The target is the tail terminator from Carboxydocella: MLIRDIADLIQAGGEGTVGINIFLGQLPVDPDGAVAIYPTGGFKQTLPIPAVKATAQVIIRALGYEDAYNRAWRIFSLLDDGGKGNKISPSGREMVIKAMQPPFFLERDETGRVLFVFNIEIWTGREVAG

The starting design is an 82-residue minibinder: SSSISASNLSPEEKAELKEFARMIYERFGDDEKNARTNVAFVTNLLAEAGISEAKELAEKVKAAKSVEEIRRIYLDFFDGIQ

Folding the sequences together gives this model.
């Protein structure tokens, strides 16, 4: 599962633990400090090689603005380090990740928690995009 | 198992392949190791697709002695698909 490989990279970078404060396809009420990764699809496949271009959204929630901002930028930098090669997830998945924009303020939720977001494009082998 | 030449791809397939190649090229930087790793990613996918020129690209890059030479070989390969 591609978004699990993204979550595993974030965990390996020290920004949380999958299943505790890093979540796949959801953003639970708790904990206050959390990261959620949502698959946002990809692009029509006319590429003549067994690669896919998938897209995902990364949401970062925290109690305070500076904490959310700083955490979002650290996670952004983990995933897109200025094009310094491909990423290999803990499962051995080879990926080329490009952020579509830097992290931006999305909103405050009903309890006043801060949400930052950015989107990524992921190039990877076809058999792993499912 | 059959193989195909990149020249036998449709115009749309060639354009998509060149766009993919350009996206990967942006990740070469000035680091020879990064460039070699990214070329290997591309050549492995080309080979898996049965594209006959994949071995030649991989061998030329393997023989290259600088990141500048790797860039030239890589760009020339994809620019030459017509």
């Amino acid at each position: 599962m591609l978004i699990r490989d993204i979550a595993d990279l974030i965990q390996a970078g020290g920004e949380g633990t999958v299943g505790i404060n890093i979540f796949l396809g959801q953003l639970p009420v708790d904990p206050d400090g959390a990261v959620a990764i949502y698959p946002t699809g990809g692009f029509k496949q006319t590429l003549p090689i067994p690669a896919v271009k998938a897209t995902a959204q990364v949401i970062i929630r925290a109690l305070g603005y500076e904490d959310a901002y700083n955490r979002a930028w650290r996670i952004f930098s983990l995933l897109d380090d200025g094009g310094k090669g491909n990423k290999i997830s803990p499962s051995g998945r080879e990926m080329v990740i490009k952020a579509m924009q830097p992290p931006f303020f999305l909103e405050r939720d009903e309890t006043g928690r801060v949400l930052f977001v950015f989107n990524i494009e992921i190039w990877t082998g076809r058999e792993v995009a499912g | 198992s059959s193989s195909i030449s990149a020249s036998n791809l449709s115009p749309e397939e060639k354009a998509e392949l060149k766009e993919f190649a350009r996206m990967i090229y942006e990740r070469f930087g000035d680091d020879e190791k990064n460039a070699r790793t990214n070329v290997a990613f591309v050549t492995n996918l080309l080979a898996e697709a049965g594209i006959s020129e994949a071995k030649e690209l991989a061998e030329k890059v393997k023989a290259a002695k600088s990141v500048e030479e790797i860039r030239r070989i890589y760009l020339d390969f994809f620019d030459g698909i017509q």

The site combines a protruding target loop, Thr46 to Pro50, with a strand surface carrying Glu94, Val96, Lys98 and Trp123, and a further loop around Gly83. The binder lays helices 1 and 2 across it. All structures and binding effects here are computed, not measured. Every replacement is in the binder, and the baseline is the best design so far.

## Mutant 1

Leucine 45 goes to methionine and leucine 46 to valine, both in helix 2. Leu45 rests on target Ile49, Pro50 and Ala51, while Leu46 only grazes Ile49.

The mutant is a much poorer predicted binder, with no reliable pose. Both new residues are hydrophobic, so shape may be the problem, though at which position is unclear.

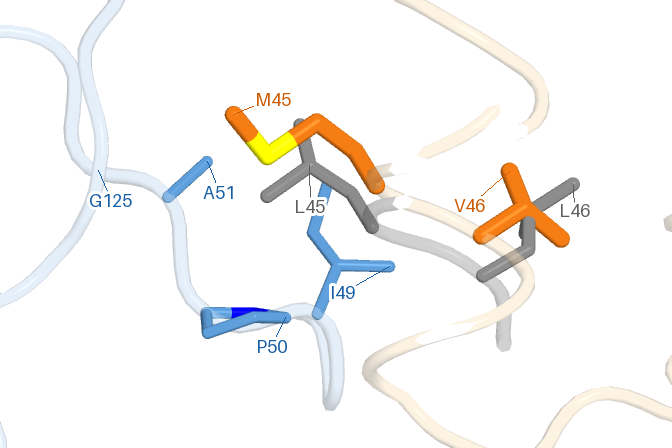
Leucine 45 to methionine and leucine 46 to valine near target Ile49, Pro50 and Ala51, with old side chains gray, new ones orange and target residues blue. The close-ups each come from a single predicted structure, whose polar contacts are dashed; only those that persist from model to model count as bonds in the text.

## Mutant 2

Alanine 49, whose methyl group touches target Ile49 from helix 2, goes to leucine.

This gives a far poorer predicted binder that cannot be placed confidently. The helix probably lies too close to the target loop to admit a larger side chain.

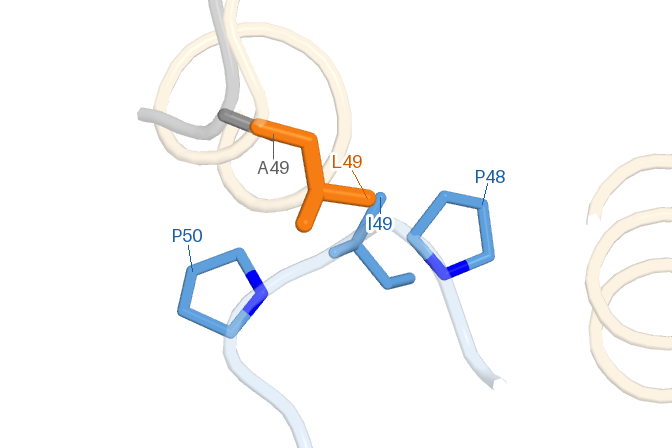
Alanine 49 to leucine, overlaid on the baseline pose by target Pro48, Ile49 and Pro50.

## Mutant 3

Phenylalanine 28 in helix 1 goes to methionine, and asparagine 38 in helix 2 to alanine. Phe28 brushes target Gly83; Asn38 brushes target Gly85, Asn86 and Val96.

The result is a better predicted binder and becomes the baseline. Met28 still brushes Gly83, and Ala38 lightly touches target Asn86 and Glu94. Binder Glu26 loses its salt bridge to target Lys98, and binder Arg27 its packing on Gly83 and Val96. These contacts do not explain the gain.

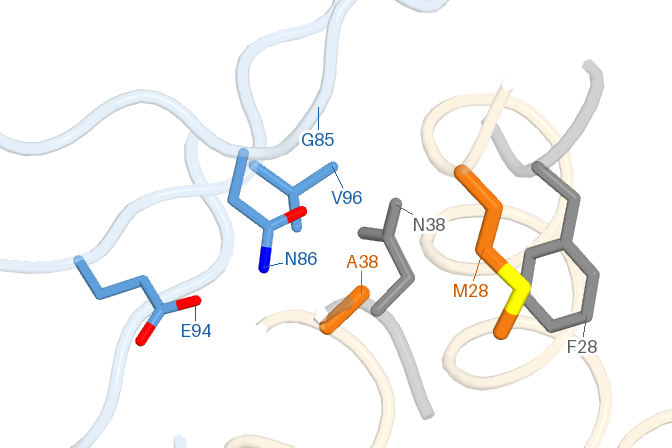
Asparagine 38 to alanine and phenylalanine 28 to methionine, with target Gly85, Asn86, Glu94 and Val96.

## Mutant 4

Glutamate 26 goes to methionine and glutamate 48 to aspartate. Glu26, in helix 1, skims target Gly83; Glu48, in helix 2, lies against target Pro50.

The pair makes a poorer predicted binder. Both contacts persist and binder Arg27 regains its packing on Gly83, so the cause is not evident.

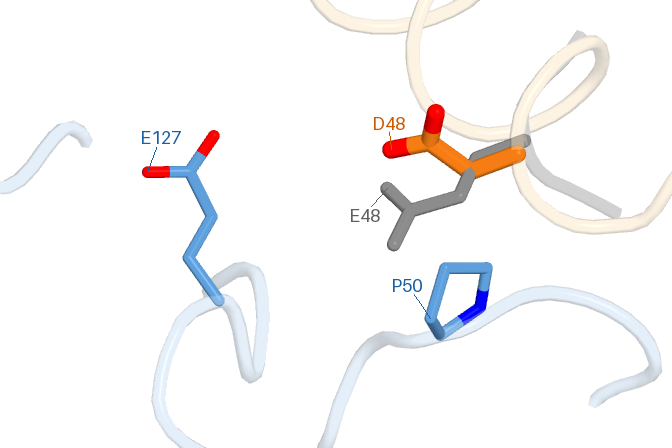
Glutamate 48 to aspartate beside target Pro50 and Glu127.

## Mutant 5

In helix 2, phenylalanine 41 goes to tyrosine and leucine 45 to histidine. Phe41 covers target Glu94 and Thr124, and Leu45 covers target Ile49 and Pro50.

A much poorer predicted binder results, without a dependable pose. Both replacements put polar atoms into nonpolar packing, where shedding water could be costly.

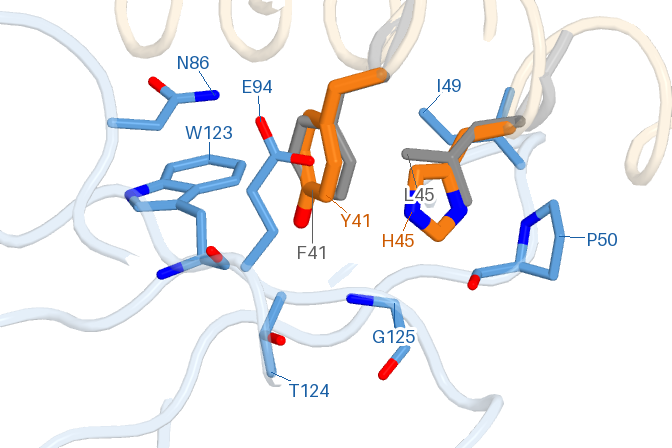
Phenylalanine 41 to tyrosine and leucine 45 to histidine, overlaid on the baseline pose near target Ile49, Pro50, Glu94 and Thr124.

## Mutant 6

Glutamate 26, at the edge of target Gly83, goes to aspartate. Alanine 49, against target Ile49, goes to isoleucine.

This is a far poorer predicted binder, and its placement is uncertain. Crowding at binder position 49 is the likely cause, given mutant 2, although Asp26 may contribute.

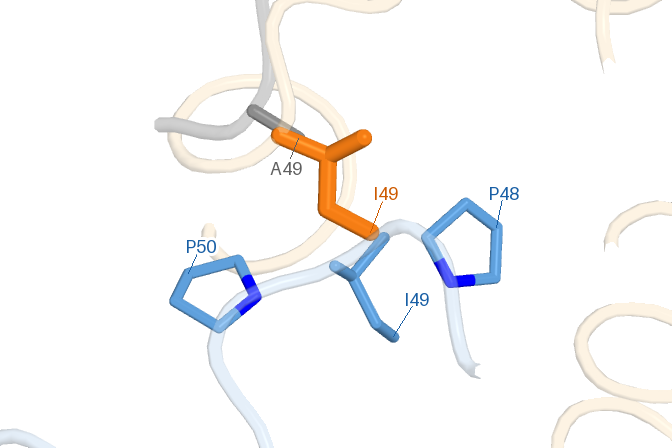
Alanine 49 to isoleucine, overlaid on the baseline pose by target Pro48, Ile49 and Pro50.

## Mutant 7

Glutamate 48, lying on target Pro50, goes to glutamine.

The mutant is about as good a predicted binder as the baseline, which stays. Gln48 keeps the contact, suggesting that it depends on the side chain's carbon stem more than its charge.

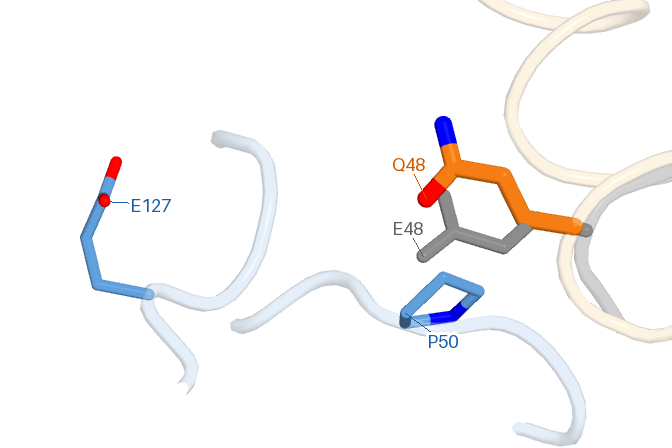
Glutamate 48 to glutamine beside target Pro50 and Glu127.

## Mutant 8

Phenylalanine 20 goes to tyrosine and glutamate 48 to asparagine. Phe20 reaches from helix 1 to target Ile49 and Trp123; Glu48 touches target Pro50.

Together they yield a much poorer predicted binder with no settled pose. The added hydroxyl may not fit this hydrophobic patch, but the shortened residue 48 could also matter.

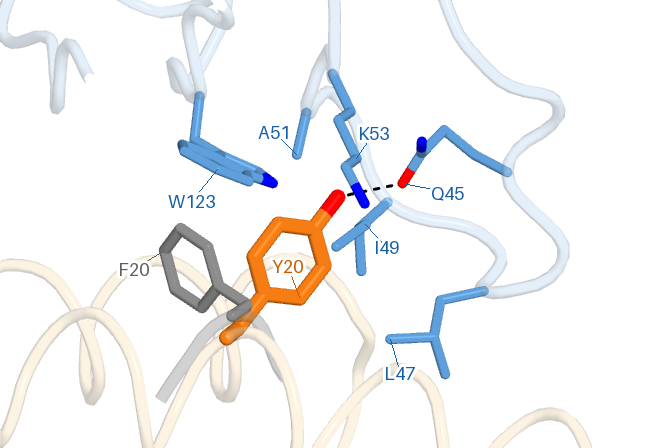
Phenylalanine 20 to tyrosine among target Leu47, Ile49, Lys53 and Trp123.

## Mutant 9

Methionine 23 goes to valine and asparagine 44 to aspartate. Met23, in helix 1, contacts target Val96, Lys98 and Trp123; Asn44, in helix 2, has no consistent target contact.

This is a better predicted binder, and both replacements carry forward. Val23 keeps Lys98 and Trp123, binder Phe41 picks up Val96, and Asp44 makes no lasting contact. The compact valine may let the helices settle better, but its effect is not isolated.

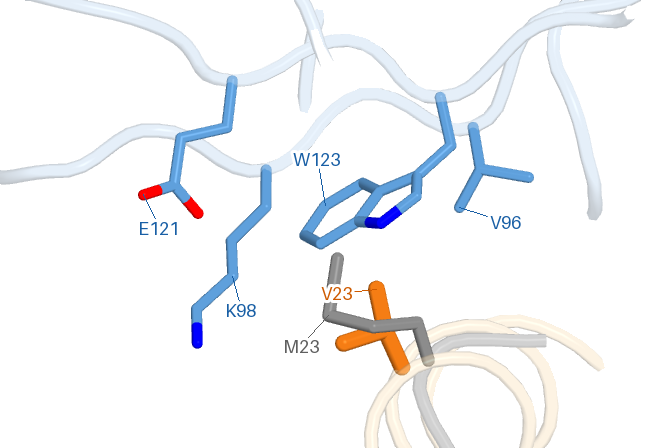
Methionine 23 to valine near target Val96, Lys98 and Trp123.

## Mutant 10

Phenylalanine 20, now against target Leu47, Ile49 and Trp123, goes to methionine.

A much better predicted binder emerges and takes over as baseline. Met20 holds Ile49 and Trp123 but gives up Leu47. A slim, flexible hydrophobic chain probably fits this space more easily than a rigid ring.

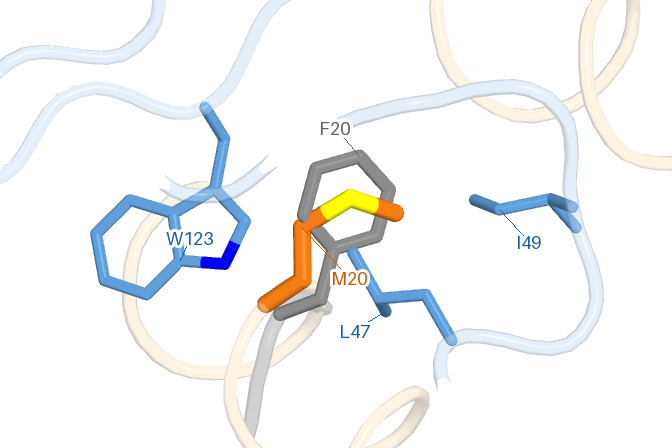
Phenylalanine 20 to methionine among target Leu47, Ile49 and Trp123.

## Mutant 11

Alanine 49, in contact with target Ile49, goes to glycine.

It is a comparable predicted binder, so alanine is retained. Gly49 only skims target Pro48, Ile49 and Pro50, and binder Leu17 loses its packing on Ile49. Smallness seems to matter more here than the methyl contact.

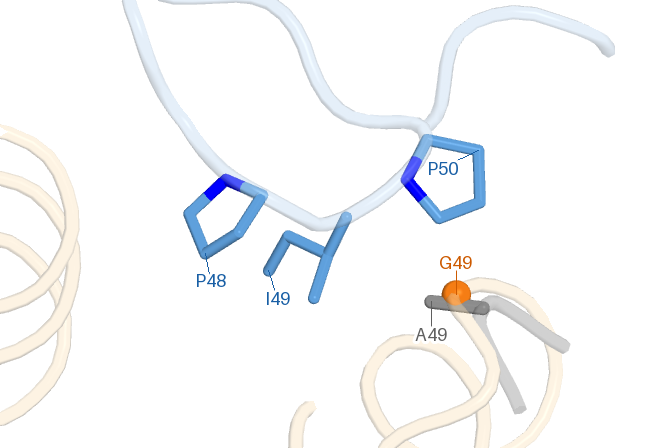
Alanine 49 to glycine by target Pro48, Ile49 and Pro50.

## Mutant 12

Methionine 20, on target Ile49 and Trp123, goes to leucine, and arginine 27, in helix 1, to proline. On the target, Arg27 forms a salt bridge with Asp80, hydrogen bonds to the Ile97 backbone and rests on Lys98; its own backbone bonds to that of Gly85.

The mutant is a far poorer predicted binder, lacking a credible pose. Proline cannot supply arginine's side-chain bonds and may distort the helix, so Leu20 cannot be judged separately.

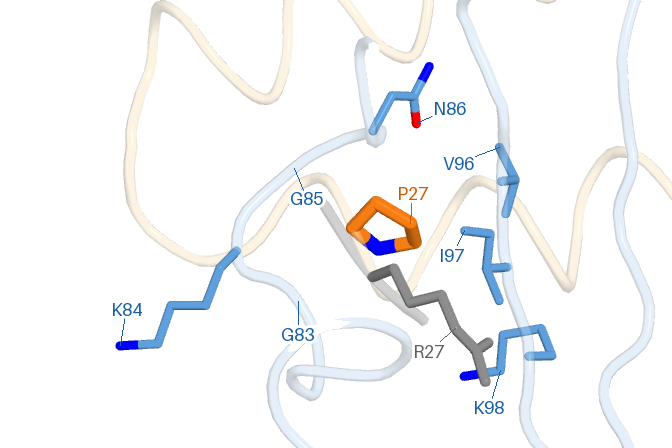
Arginine 27 to proline, with target Gly85, Ile97 and Lys98.

## Mutant 13

Phenylalanine 41 goes to lysine and leucine 46 to tyrosine. Phe41 spans target Glu94, Val96 and Thr124, while Leu46 grazes target Ile49.

The outcome is a much poorer predicted binder with no trustworthy pose. Lysine could in principle pair with Glu94, but it removes the ring's broad packing surface; bulky Tyr46 may also disturb the helices.

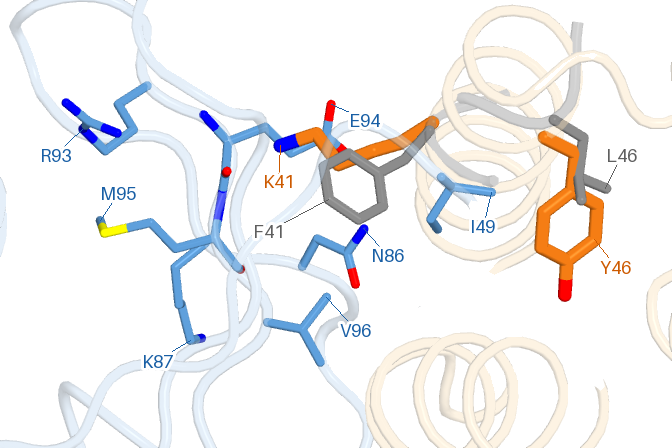
Phenylalanine 41 to lysine and leucine 46 to tyrosine, overlaid on the baseline pose near target Ile49, Glu94 and Val96.

## Mutant 14

Phenylalanine 41, over target Glu94, Val96 and Thr124, goes to asparagine.

This alone makes a far poorer predicted binder, again with no reliable placement. A short polar amide probably leaves uncovered the strand surface that the ring fills.

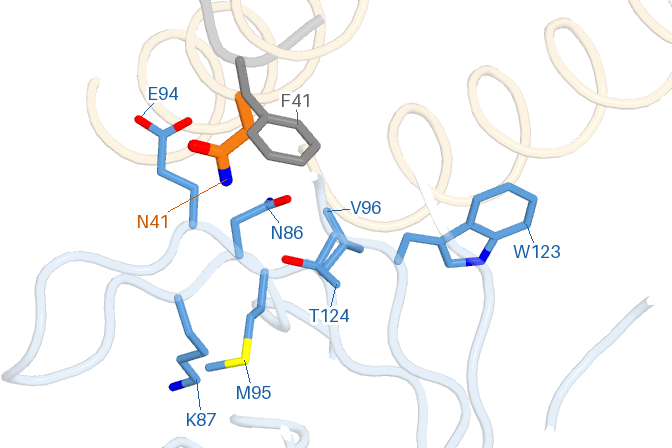
Phenylalanine 41 to asparagine near target Glu94, Val96 and Thr124.

## Mutant 15

In helix 1, glutamate 13 goes to glutamine and methionine 20 back to phenylalanine. Glu13 touches target Pro48; Met20 touches target Ile49 and Trp123.

The mutant is a much poorer predicted binder. Both positions keep their partners, but binder Glu19 moves off Trp123 and away from target Glu121. The returning ring probably accounts for the loss, mirroring mutant 10.

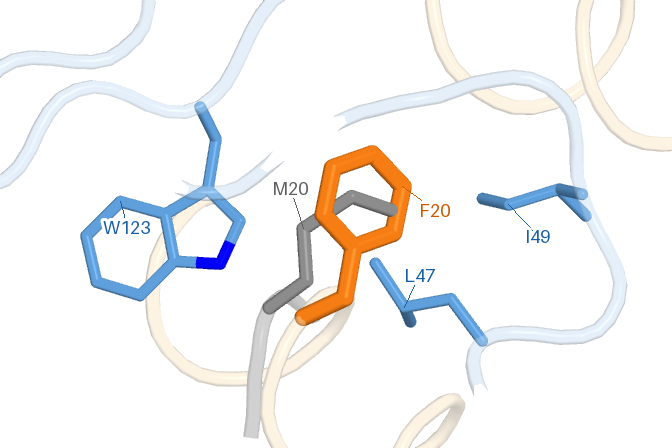
Methionine 20 to phenylalanine among target Leu47, Ile49 and Trp123.

## Mutant 16

Isoleucine 24, which meets target Val96 from helix 1, goes to leucine. Phenylalanine 41, on target Glu94, Val96 and Thr124, goes to isoleucine.

These give a far poorer predicted binder whose pose is unresolved. Hydrophobicity is preserved, so the altered shapes around Val96 are the likely trouble.

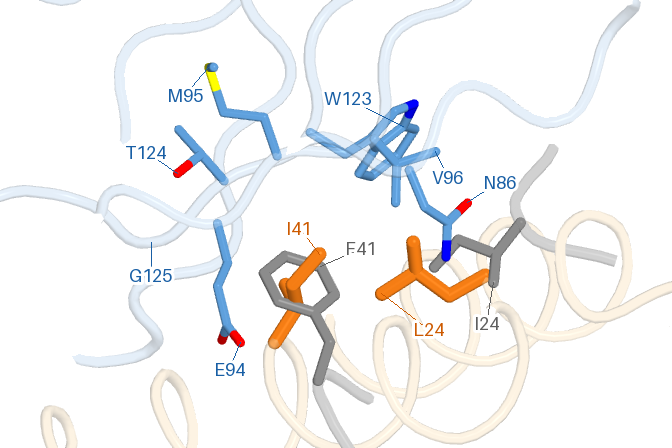
Phenylalanine 41 to isoleucine and isoleucine 24 to leucine near target Glu94, Val96 and Thr124.

## Mutant 17

Glutamate 13, on target Pro48, goes to aspartate, and phenylalanine 41, on target Glu94, Val96 and Thr124, to tyrosine.

Here the design is a much poorer predicted binder and finds no firm pose. Tyr41 also appears in mutant 5, which casts suspicion on its hydroxyl, though neither mutant tests it alone.

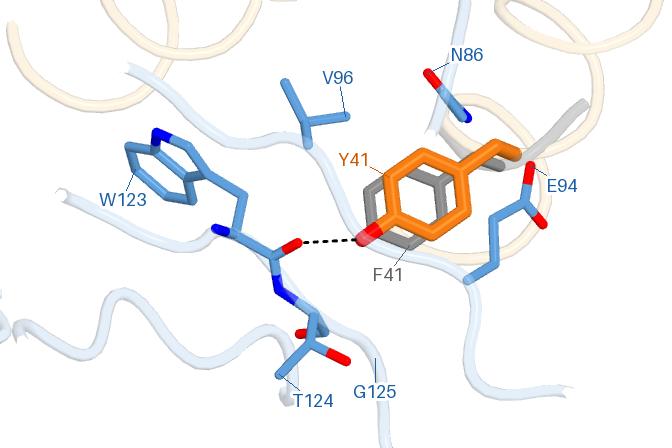
Phenylalanine 41 to tyrosine, overlaid on the baseline pose near target Glu94, Val96 and Thr124.

## Mutant 18

In helix 1, glutamate 12 goes to lysine and leucine 17 to phenylalanine. Glu12 touches and hydrogen bonds to target Thr46; Leu17 sits on target Pro48 and Ile49.

A far poorer predicted binder follows. Lys12 touches Thr46 without the hydrogen bond, and Phe17 trades Pro48 for target Leu47. Binder Leu9, Glu16 and Leu45 each lose a contact with this loop, suggesting that the larger ring pries it away.

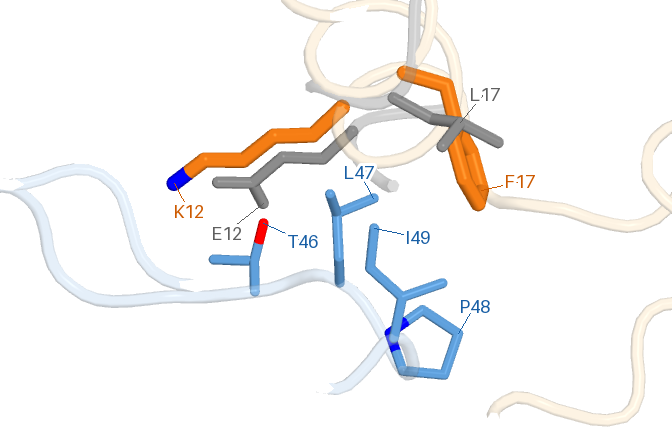
Leucine 17 to phenylalanine and glutamate 12 to lysine along target Thr46 to Ile49.

## Mutant 19

Valine 23, against target Lys98 and Trp123, goes to glutamate. Isoleucine 51, in a binder loop brushing target Pro48 and Ile49, goes to leucine.

This is a much poorer predicted binder. Glu23 hydrogen bonds to Trp123 and forms a salt bridge with target Lys53, but binder Glu19 loses its own bridge to that lysine. Glu23 also lies near negatively charged target Glu121, so repulsion and burial of charge may outweigh the new bonds. Leu51 brushes only Ile49 and could share responsibility.

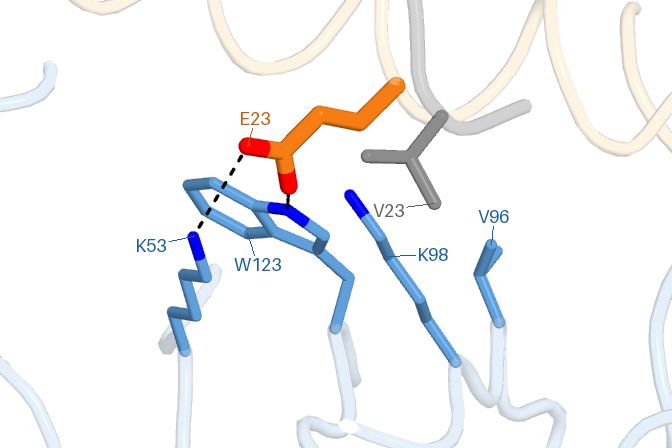
Valine 23 to glutamate among target Lys53, Lys98 and Trp123.

## What the predictions favor

The best design overall is mutant 10: SSSISASNLSPEEKAELKEMARVIYERMGDDEKNARTAVAFVTDLLAEAGISEAKELAEKVKAAKSVEEIRRIYLDFFDGIQ

It carries Met20, Val23, Met28, Ala38 and Asp44, and is a much better predicted binder than the start, with a confidently modelled interface.

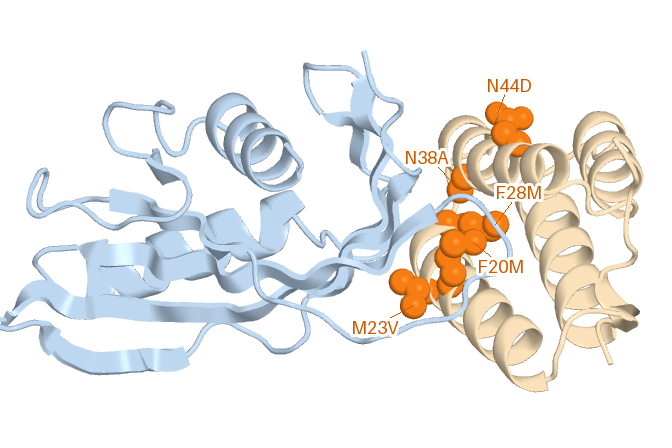
The final complex, with the target pale blue, the binder pale orange and side chains changed from the start as orange spheres.

The predictions favor closely fitted hydrophobic packing. The clearest preferences are flexible methionine at binder position 20, against target Ile49 and Trp123; phenylalanine at 41, over target Glu94, Val96 and Thr124; and alanine or glycine at 49, beside the target loop. Paired replacements more tentatively support leucines at binder positions 17 and 45 around that loop, and valine at 23 and isoleucine at 24 on the strands.

Around this core, the model pairs binder Arg27 with target Asp80, binder Glu19 with target Lys53, and binder Glu12 with target Thr46. Binder position 48 accepts glutamate or glutamine. The predictions argue against bulk at binder position 49, a ring at 20 and a small polar residue at 41, and less directly against a ring at 17, an acid at 23 and proline at 27.